Minibinder design against 6-carboxy-5,6,7,8-tetrahydropterin synthase

The target is 6-carboxy-5,6,7,8-tetrahydropterin synthase from Acidobacteriota. The site comprises a strand near its C-terminus, the tail beyond it, a neighboring strand and one face of a helix.

Target sequence: MAITLSLRRPFVADHFHDLPGFQEDRHGHNWEVEAAVELASEAGEPAFAQALDTWVEAVDYRLLNDLPALAGRNPTAELLAEQAFLHLKDAALEPRWVRIREKANYWALCHAEMTP

Starting binder, 82 residues: RYIFIALRPDGDDVRVRARFVYDDGSTIRATARFPARSDDNELTIRHYEPLGPNTHNLYVTFAGVDFVFRREGDTLTVEPLN

Structure prediction before any mutation:
């Protein structure tokens, strides 16, 4: 019987936005990522935790605009949620969703669509 | 394939943006704006209904509003339920 397990991690990162009509100078937030994956059993938790921690280490204490995976794209909570979701899929996990809180009241969610 | 949503306050309202992303990377979008009904700032995933290959509902609560995000064929919509 499959289970769904979620893990939550804080991280700190700076970003800036330089788009027509949307420009913000470099600033930082205390972000939070939470991911939920489907696992065959609890035995899969260490691999899930390691995959999530690998993603977190790639963003923690960074200027997001400088990251190779994000270069040339506006580093929004939306982009981060999508990138974390795809990272988990690339690690051969089955993510159900990832949500990112950029700051109070600012959320992005990436949710899998499962075909019945 | 996945649905992506962003929720944030805008004055007394909640601004909503959604995208559904196909396997080929193409997207369909929905945006909306609704009055907030509470100062609760938690995004809660309440329920997900994969009703068929082309009919999926995602239920989310934010700012006291119970949203449903519906993907039905090539149509993506967002509506409050309360």
């Amino acid at each position: 019987m499959a289970i769904t397990l979620s893990l939550r991690r804080p991280f700190v990162a700076d970003h800036f936005h330089d788009l027509p009509g949307f420009q913000e100078d470099r600033h930082g937030h205390n972000w939070e990522v939470e991911a939920a994956v489907e696992l065959a059993s609890e035995a899969g938790e260490p691999a899930f935790a390691q995959a999530l921690d690998t993603w977190v280490e790639a963003v923690d204490y960074r200027l997001l605009n400088d990251l190779p995976a994000l270069a040339g794209r506006n580093p929004t909570a939306e982009l981060l949620a999508e990138q974390a979701f795809l990272h988990l899929k690339d690690a051969a996990l089955e993510p159900r969703w990832v949500r990112i809180r950029e700051k109070a009241n600012y959320w992005a969610l990436c949710h899998a669509e499962m075909t019945p | 394939r996945y649905i992506f949503i962003a929720l944030r306050p805008d004055g007394d309202d909640v601004r909503v943006r959604a995208r559904f992303v196909y396997d080929d990377g193409s997207t369909i979008r929905a945006t909306a704006r609704f009055p907030a009904r509470s100062d609760d700032n938690e995004l809660t995933i309440r329920h997900y209904e994969p009703l068929g290959p082309n009919t999926h509902n995602l239920y989310v609560t934010f700012a006291g509003v119970d949203f449903v995000f519906r993907r039905e064929g090539d149509t993506l919509t967002v509506e409050p339920l309360n």

The binder's first strand initially pairs with the target backbone at W107, L109, H111 and E113. Binder Y2, F4 and A6 face the target helix bearing E78 and E82, while binder Y48 and P50 meet the tail. Every structure and effect here comes from computational prediction, and none from an assay. Edits are to the binder, and each mutant is compared with the parent, the best design up to that point.

G52Y is expected to make no real difference. Like the glycine, the tyrosine in strand 4 only grazes target P116, so the added ring seems to find little to hold.

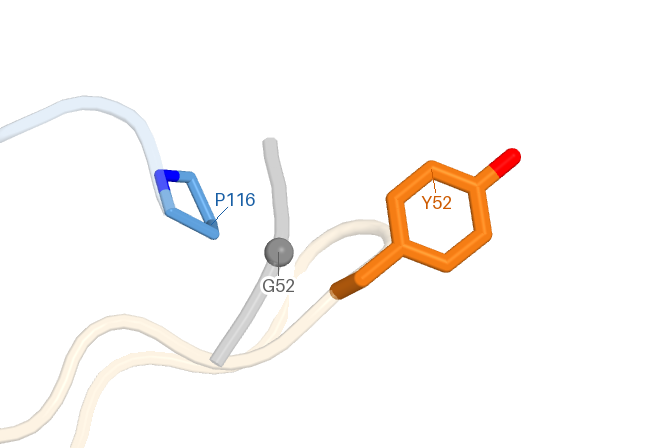
G52Y beside target P116, with the old side chain in gray, the new one in orange and target residues in blue. In every panel, a dashed line is a polar contact in that particular model; the text counts only contacts that most of the models share.

E42D+L58R is expected to hurt. In the parent, loop residue E42 forms a salt bridge with target R99 and rests on target W107, while L58 in strand 5 lies against target H111. The mutant cannot be placed reliably. A shorter acid might lose its reach, or a charge might spoil the leucine's packing.

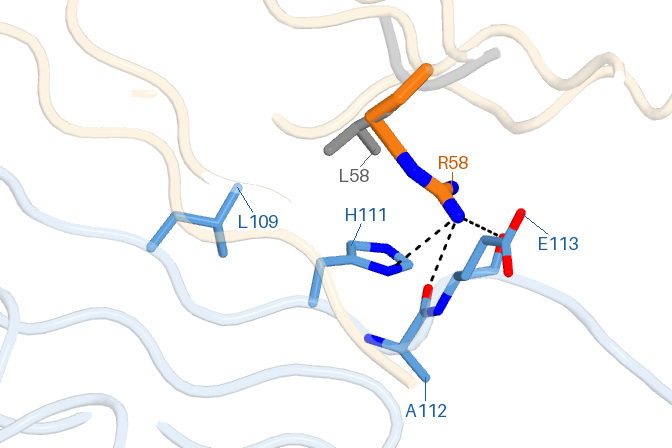
L58R with target L109, H111, A112 and E113.

L43F+P50R should be about neutral. The loop phenylalanine adds packing against target R99, and the arginine gains a salt bridge to target E113 and a hydrogen bond to the backbone of target M114. Binder E42 loses its bridge to target R99, however, which may offset those gains.

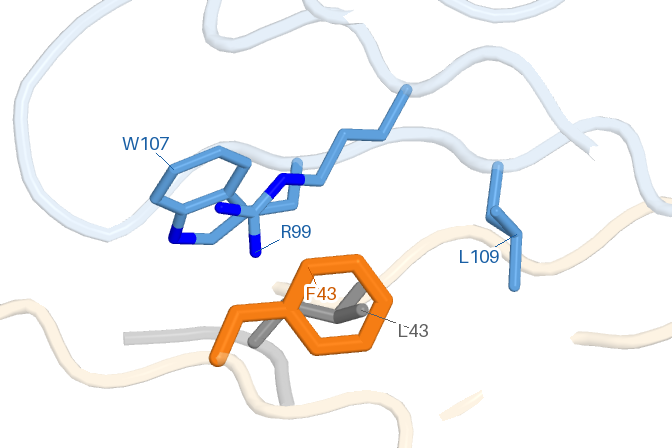
L43F among target R99, W107 and L109.

F4Y+L7Y is predicted to hurt. Y4 still meets target E78 and adds A108, but position 7 trades its backbone hydrogen bond with target W107 for contact with target N105. Binder I3 switches its backbone pairing from target H111 to L109, and binder R1 loses its pairing with target E113, suggesting that the strand has slipped out of register.

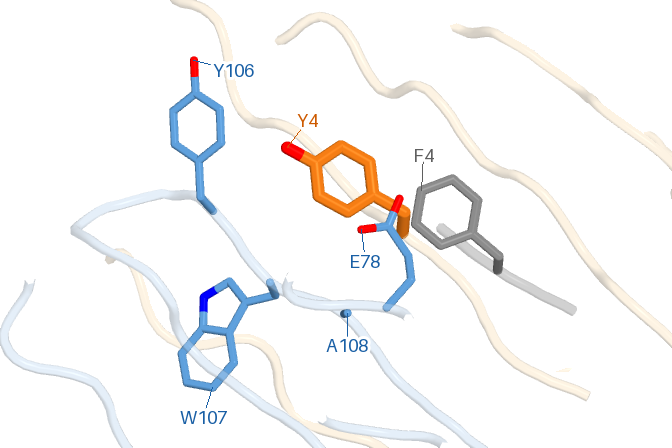
F4Y near target E78 and Y106 to A108, with the old binder laid onto the new pose.

I5R+R8Y+R19K+L43V is expected to hurt badly. The parent's I5 and L43 both lie on target L109, its R8 on target Y106, and its R19 pairs with target E82. No dependable binding mode emerges for the mutant. Putting arginine against a leucine is one plausible cause among the four edits.

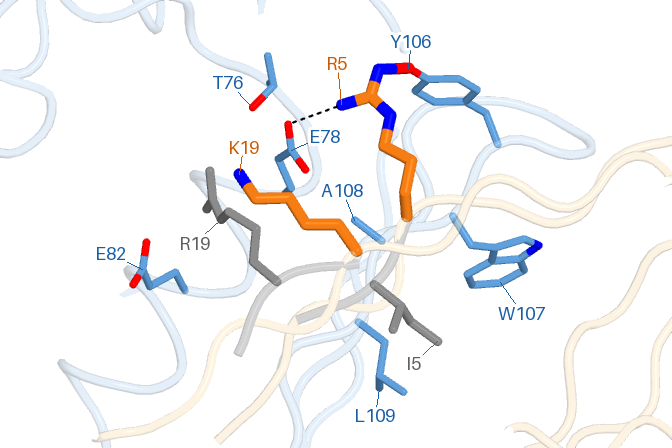
I5R and R19K with target residues including E78, E82 and L109.

R8E+H56K is also expected to hurt. E8 keeps the contact with target Y106, while position 56 moves from target E113 to T115. Binder Y48 loses its hold on target H111 and M114, so the cost may lie in a loosened tail.

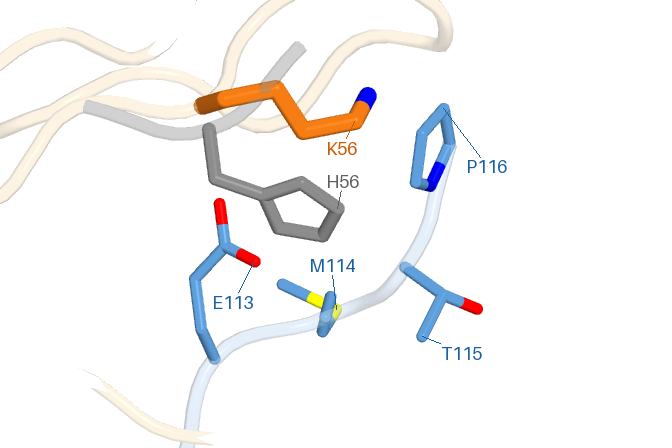
H56K alongside target E113 to P116.

P9R+P50Y is expected to help, and becomes the parent. R9 makes a backbone hydrogen bond with target N105, extending the strand pairing, perhaps because it has the amide hydrogen that proline lacks. Y50 covers target T115 as well as P116. Either edit or both could supply the gain.

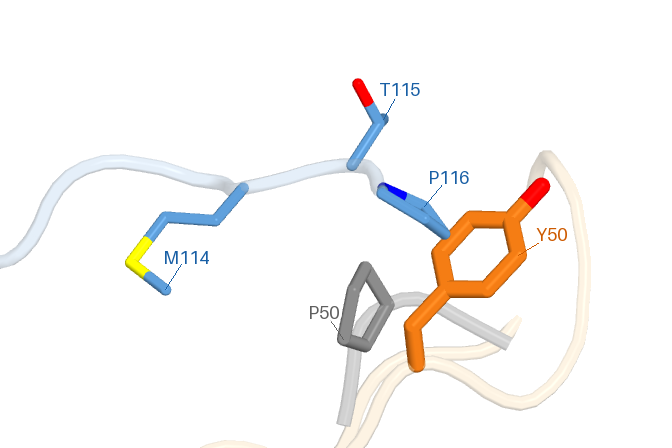
P50Y next to target M114, T115 and P116.

A6V+R29E+N41P+V68L is predicted to help, and all four edits carry forward. Valine, which suits strands, keeps position 6 on target E78 and reaches target Y106. P41 retains a backbone hydrogen bond to target W107 but gives up packing on A104 and N105. Binder positions 29 and 68 have no consistent target contact before or after. No single edit can be credited.

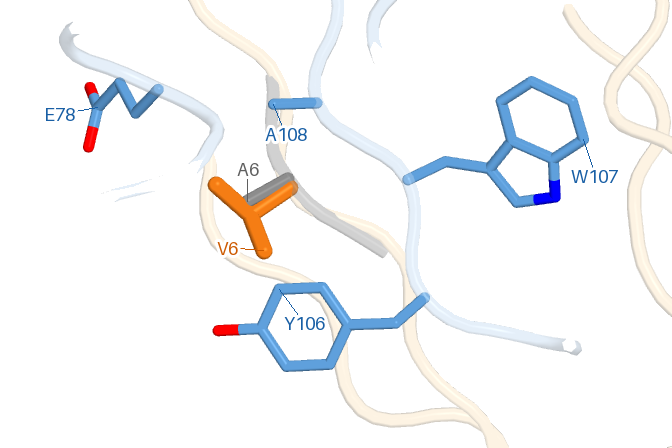
A6V with target E78, Y106, W107 and A108.

R17P+D40S+Y48R+F62L is expected to hurt severely. The binder sits differently, and position 17 loses the parent's salt bridge to target E78. R48 pairs with target E113 but abandons the tyrosine's contacts with target H111 and M114, and neither S40 nor L62 keeps contact with target N105. Proline may also distort strand 2.

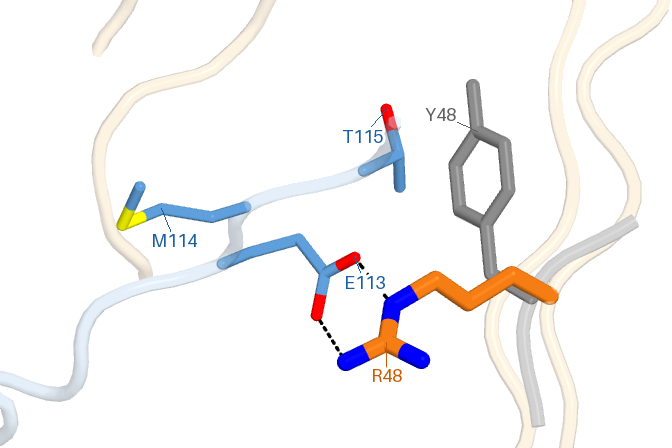
Y48R near target E113 to T115, with the old binder laid onto the new pose.

Little change is expected from P41N+Y50L. The backbone bond from position 41 to target W107 survives the return to asparagine, and L50 lies along target M114, T115 and P116. The tail apparently accepts an aliphatic partner as readily as a ring.

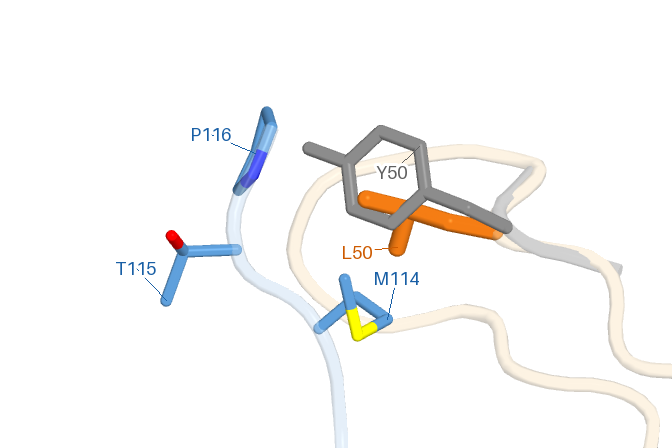
Y50L beside target M114, T115 and P116.

R17H+P41L+Y50N+L58S is predicted to hurt. H17 loses the bridge to target E78, N50 only brushes the tail, and S58 replaces packing on target H111 with a hydrogen bond. L41 gains contact with target A104 and N105, but this may not repay the lost nonpolar surface at binder positions 50 and 58.

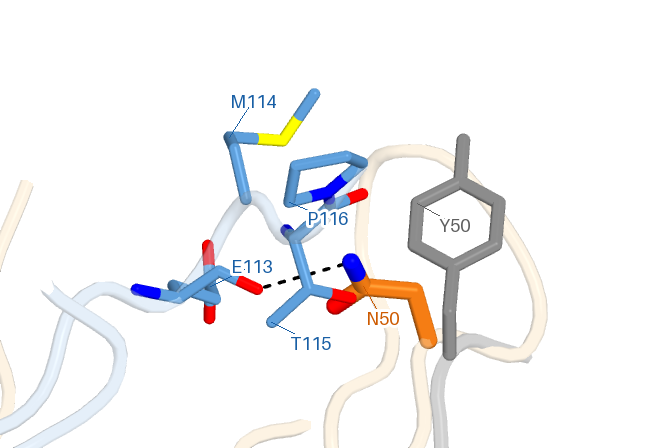
Y50N with target E113 to P116.

R17F alone should neither help nor hurt. Binder positions 17 and 19 both lose their salt bridges to target E78, which suggests that these are dispensable and that losing the R17 bridge does not by itself explain the earlier setbacks.

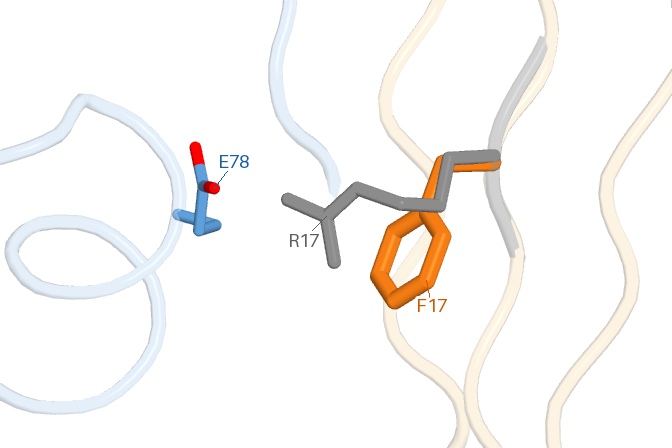
R17F and target E78.

For F4E+V6A+F20Y+P41N, the expected effect is roughly nil. E4 stays against target E78 and brings a like charge near target E82, while A6 keeps only target Y106. Y20 hydrogen-bonds to target E113, where phenylalanine packed, and N41 preserves the backbone bond to target W107. Gains and losses may cancel.

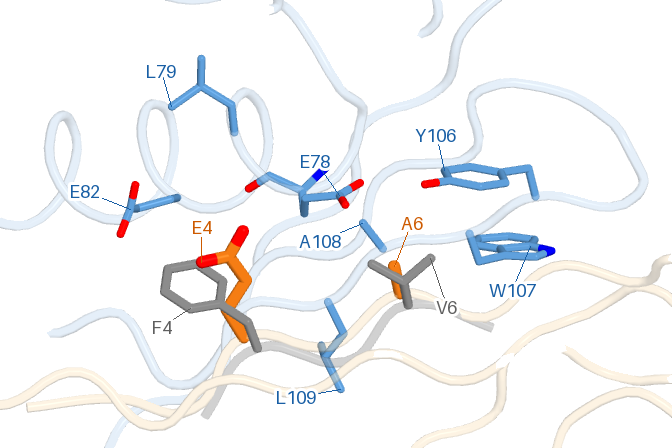
F4E and V6A with target residues including E78, E82 and Y106.

T31R is expected to be neutral. Neither side chain at this strand 3 position makes lasting contact with the target. Binder R71 loses its salt bridge to target E113 and binder Y50 picks up target M114, with no evident net effect.

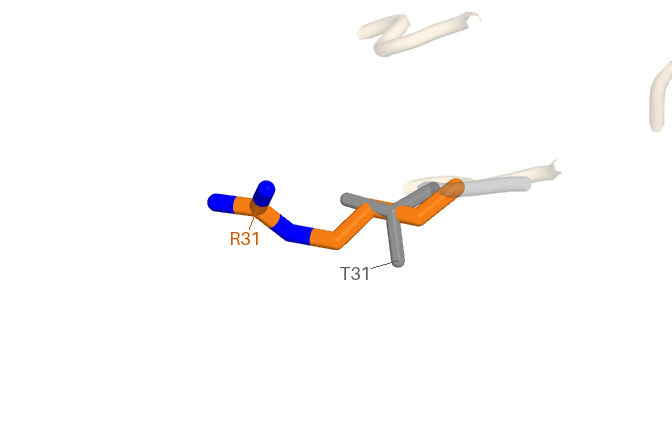
T31R, with no target residue close enough to draw.

Y2W+I5D is expected to hurt. The bulkier tryptophan loses the tyrosine's hydrogen bond to target E82 and only skims target C110. D5 loses both backbone pairing and packing with target L109, consistent with aspartate being a poor strand former and a poor partner for leucine.

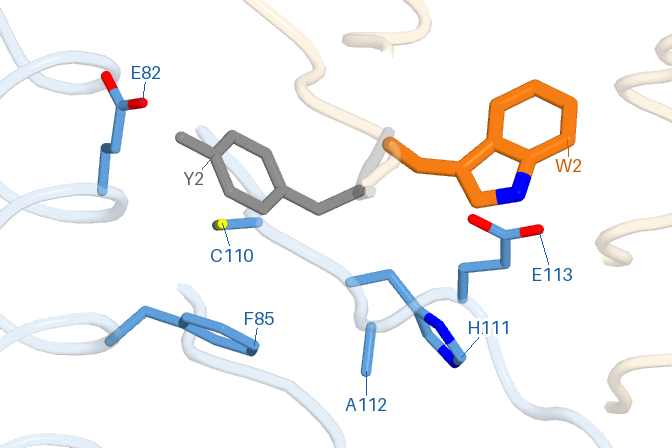
Y2W among target E82, F85 and C110 to E113.

V6L+Y48I+L58Q+R71G is predicted to hurt greatly. In the parent, V6 touches target E78 and Y106, Y48 and L58 both rest on target H111, and R71 pairs with target E113. The mutant has no trustworthy placement, so its contacts cannot identify the cause, though changing two partners of target H111 at once is a reasonable suspect.

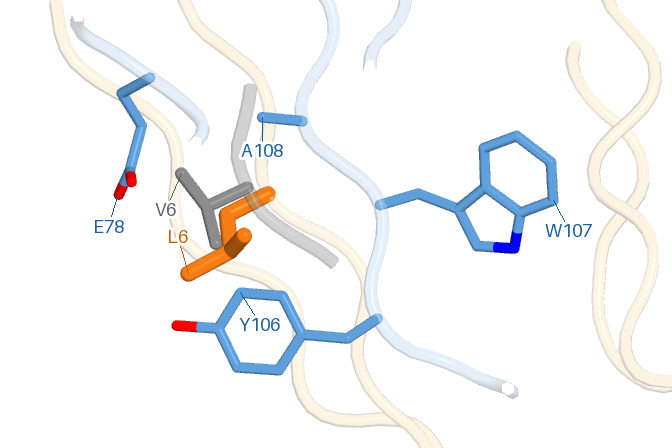
V6L near target E78, Y106, W107 and A108.

F4L is expected to help a great deal, and is kept. Leucine touches the same target residues as the parent's phenylalanine, E78, E82 and C110, and binder V6 loses contact with target Y106, so the contacts do not explain the gain. A smaller, more adaptable nonpolar side chain may fit better between the target's helix and strand.

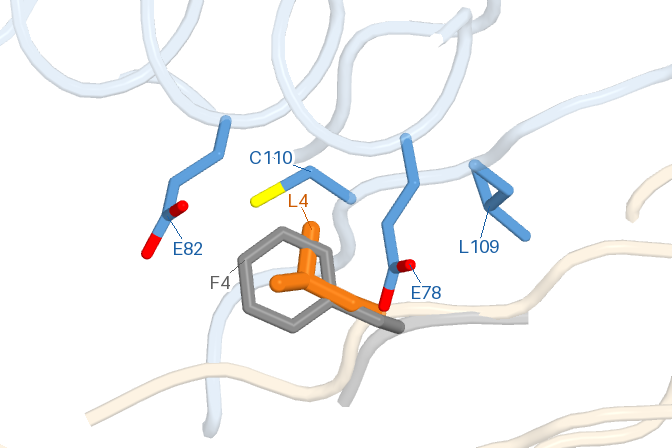
F4L with target E78, E82, L109 and C110.

The best design overall carries F4L+A6V+P9R+R29E+N41P+P50Y+V68L. Its interface is modelled with confidence and is predicted to be far better than the starting one.

Final binder: RYILIVLRRDGDDVRVRARFVYDDGSTIEATARFPARSDDPELTIRHYEYLGPNTHNLYVTFAGVDFLFRREGDTLTVEPLN

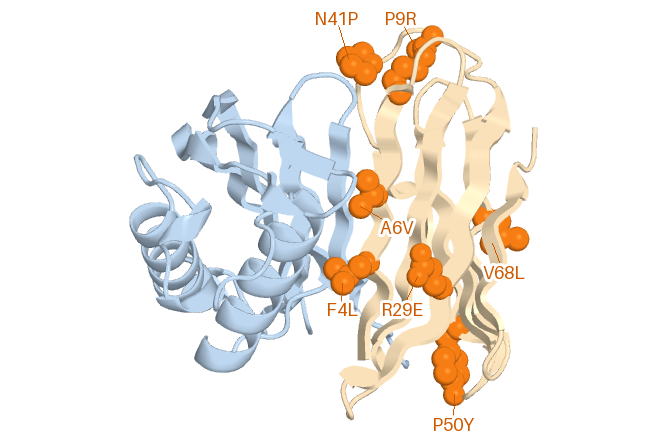
The final complex, with the target in pale blue, the binder in pale orange and side chains that differ from the start as orange spheres.

Against this target, the predictions favor a first strand paired in register, with binder positions 1, 3, 5, 7 and 9 meeting target E113, H111, L109, W107 and N105. Leucine at position 4 is the one gain traced to a single edit. Other preferences are inferred from combined edits: tyrosine at 2 for target E82, isoleucine at 5 for target L109, leucine at 7, and a residue capable of backbone pairing at 9. Around target H111 and the tail, they favor binder Y48, L58 and a sizeable packing residue, tyrosine or leucine, at 50.

Salt bridges to target E78 appear optional, and binder positions 31 and 52 tolerate the larger residues tried. The changes to avoid, each seen only alongside other edits, are a charge at binder position 5, proline at 17, replacement of Y48, and a polar or charged side chain at 58.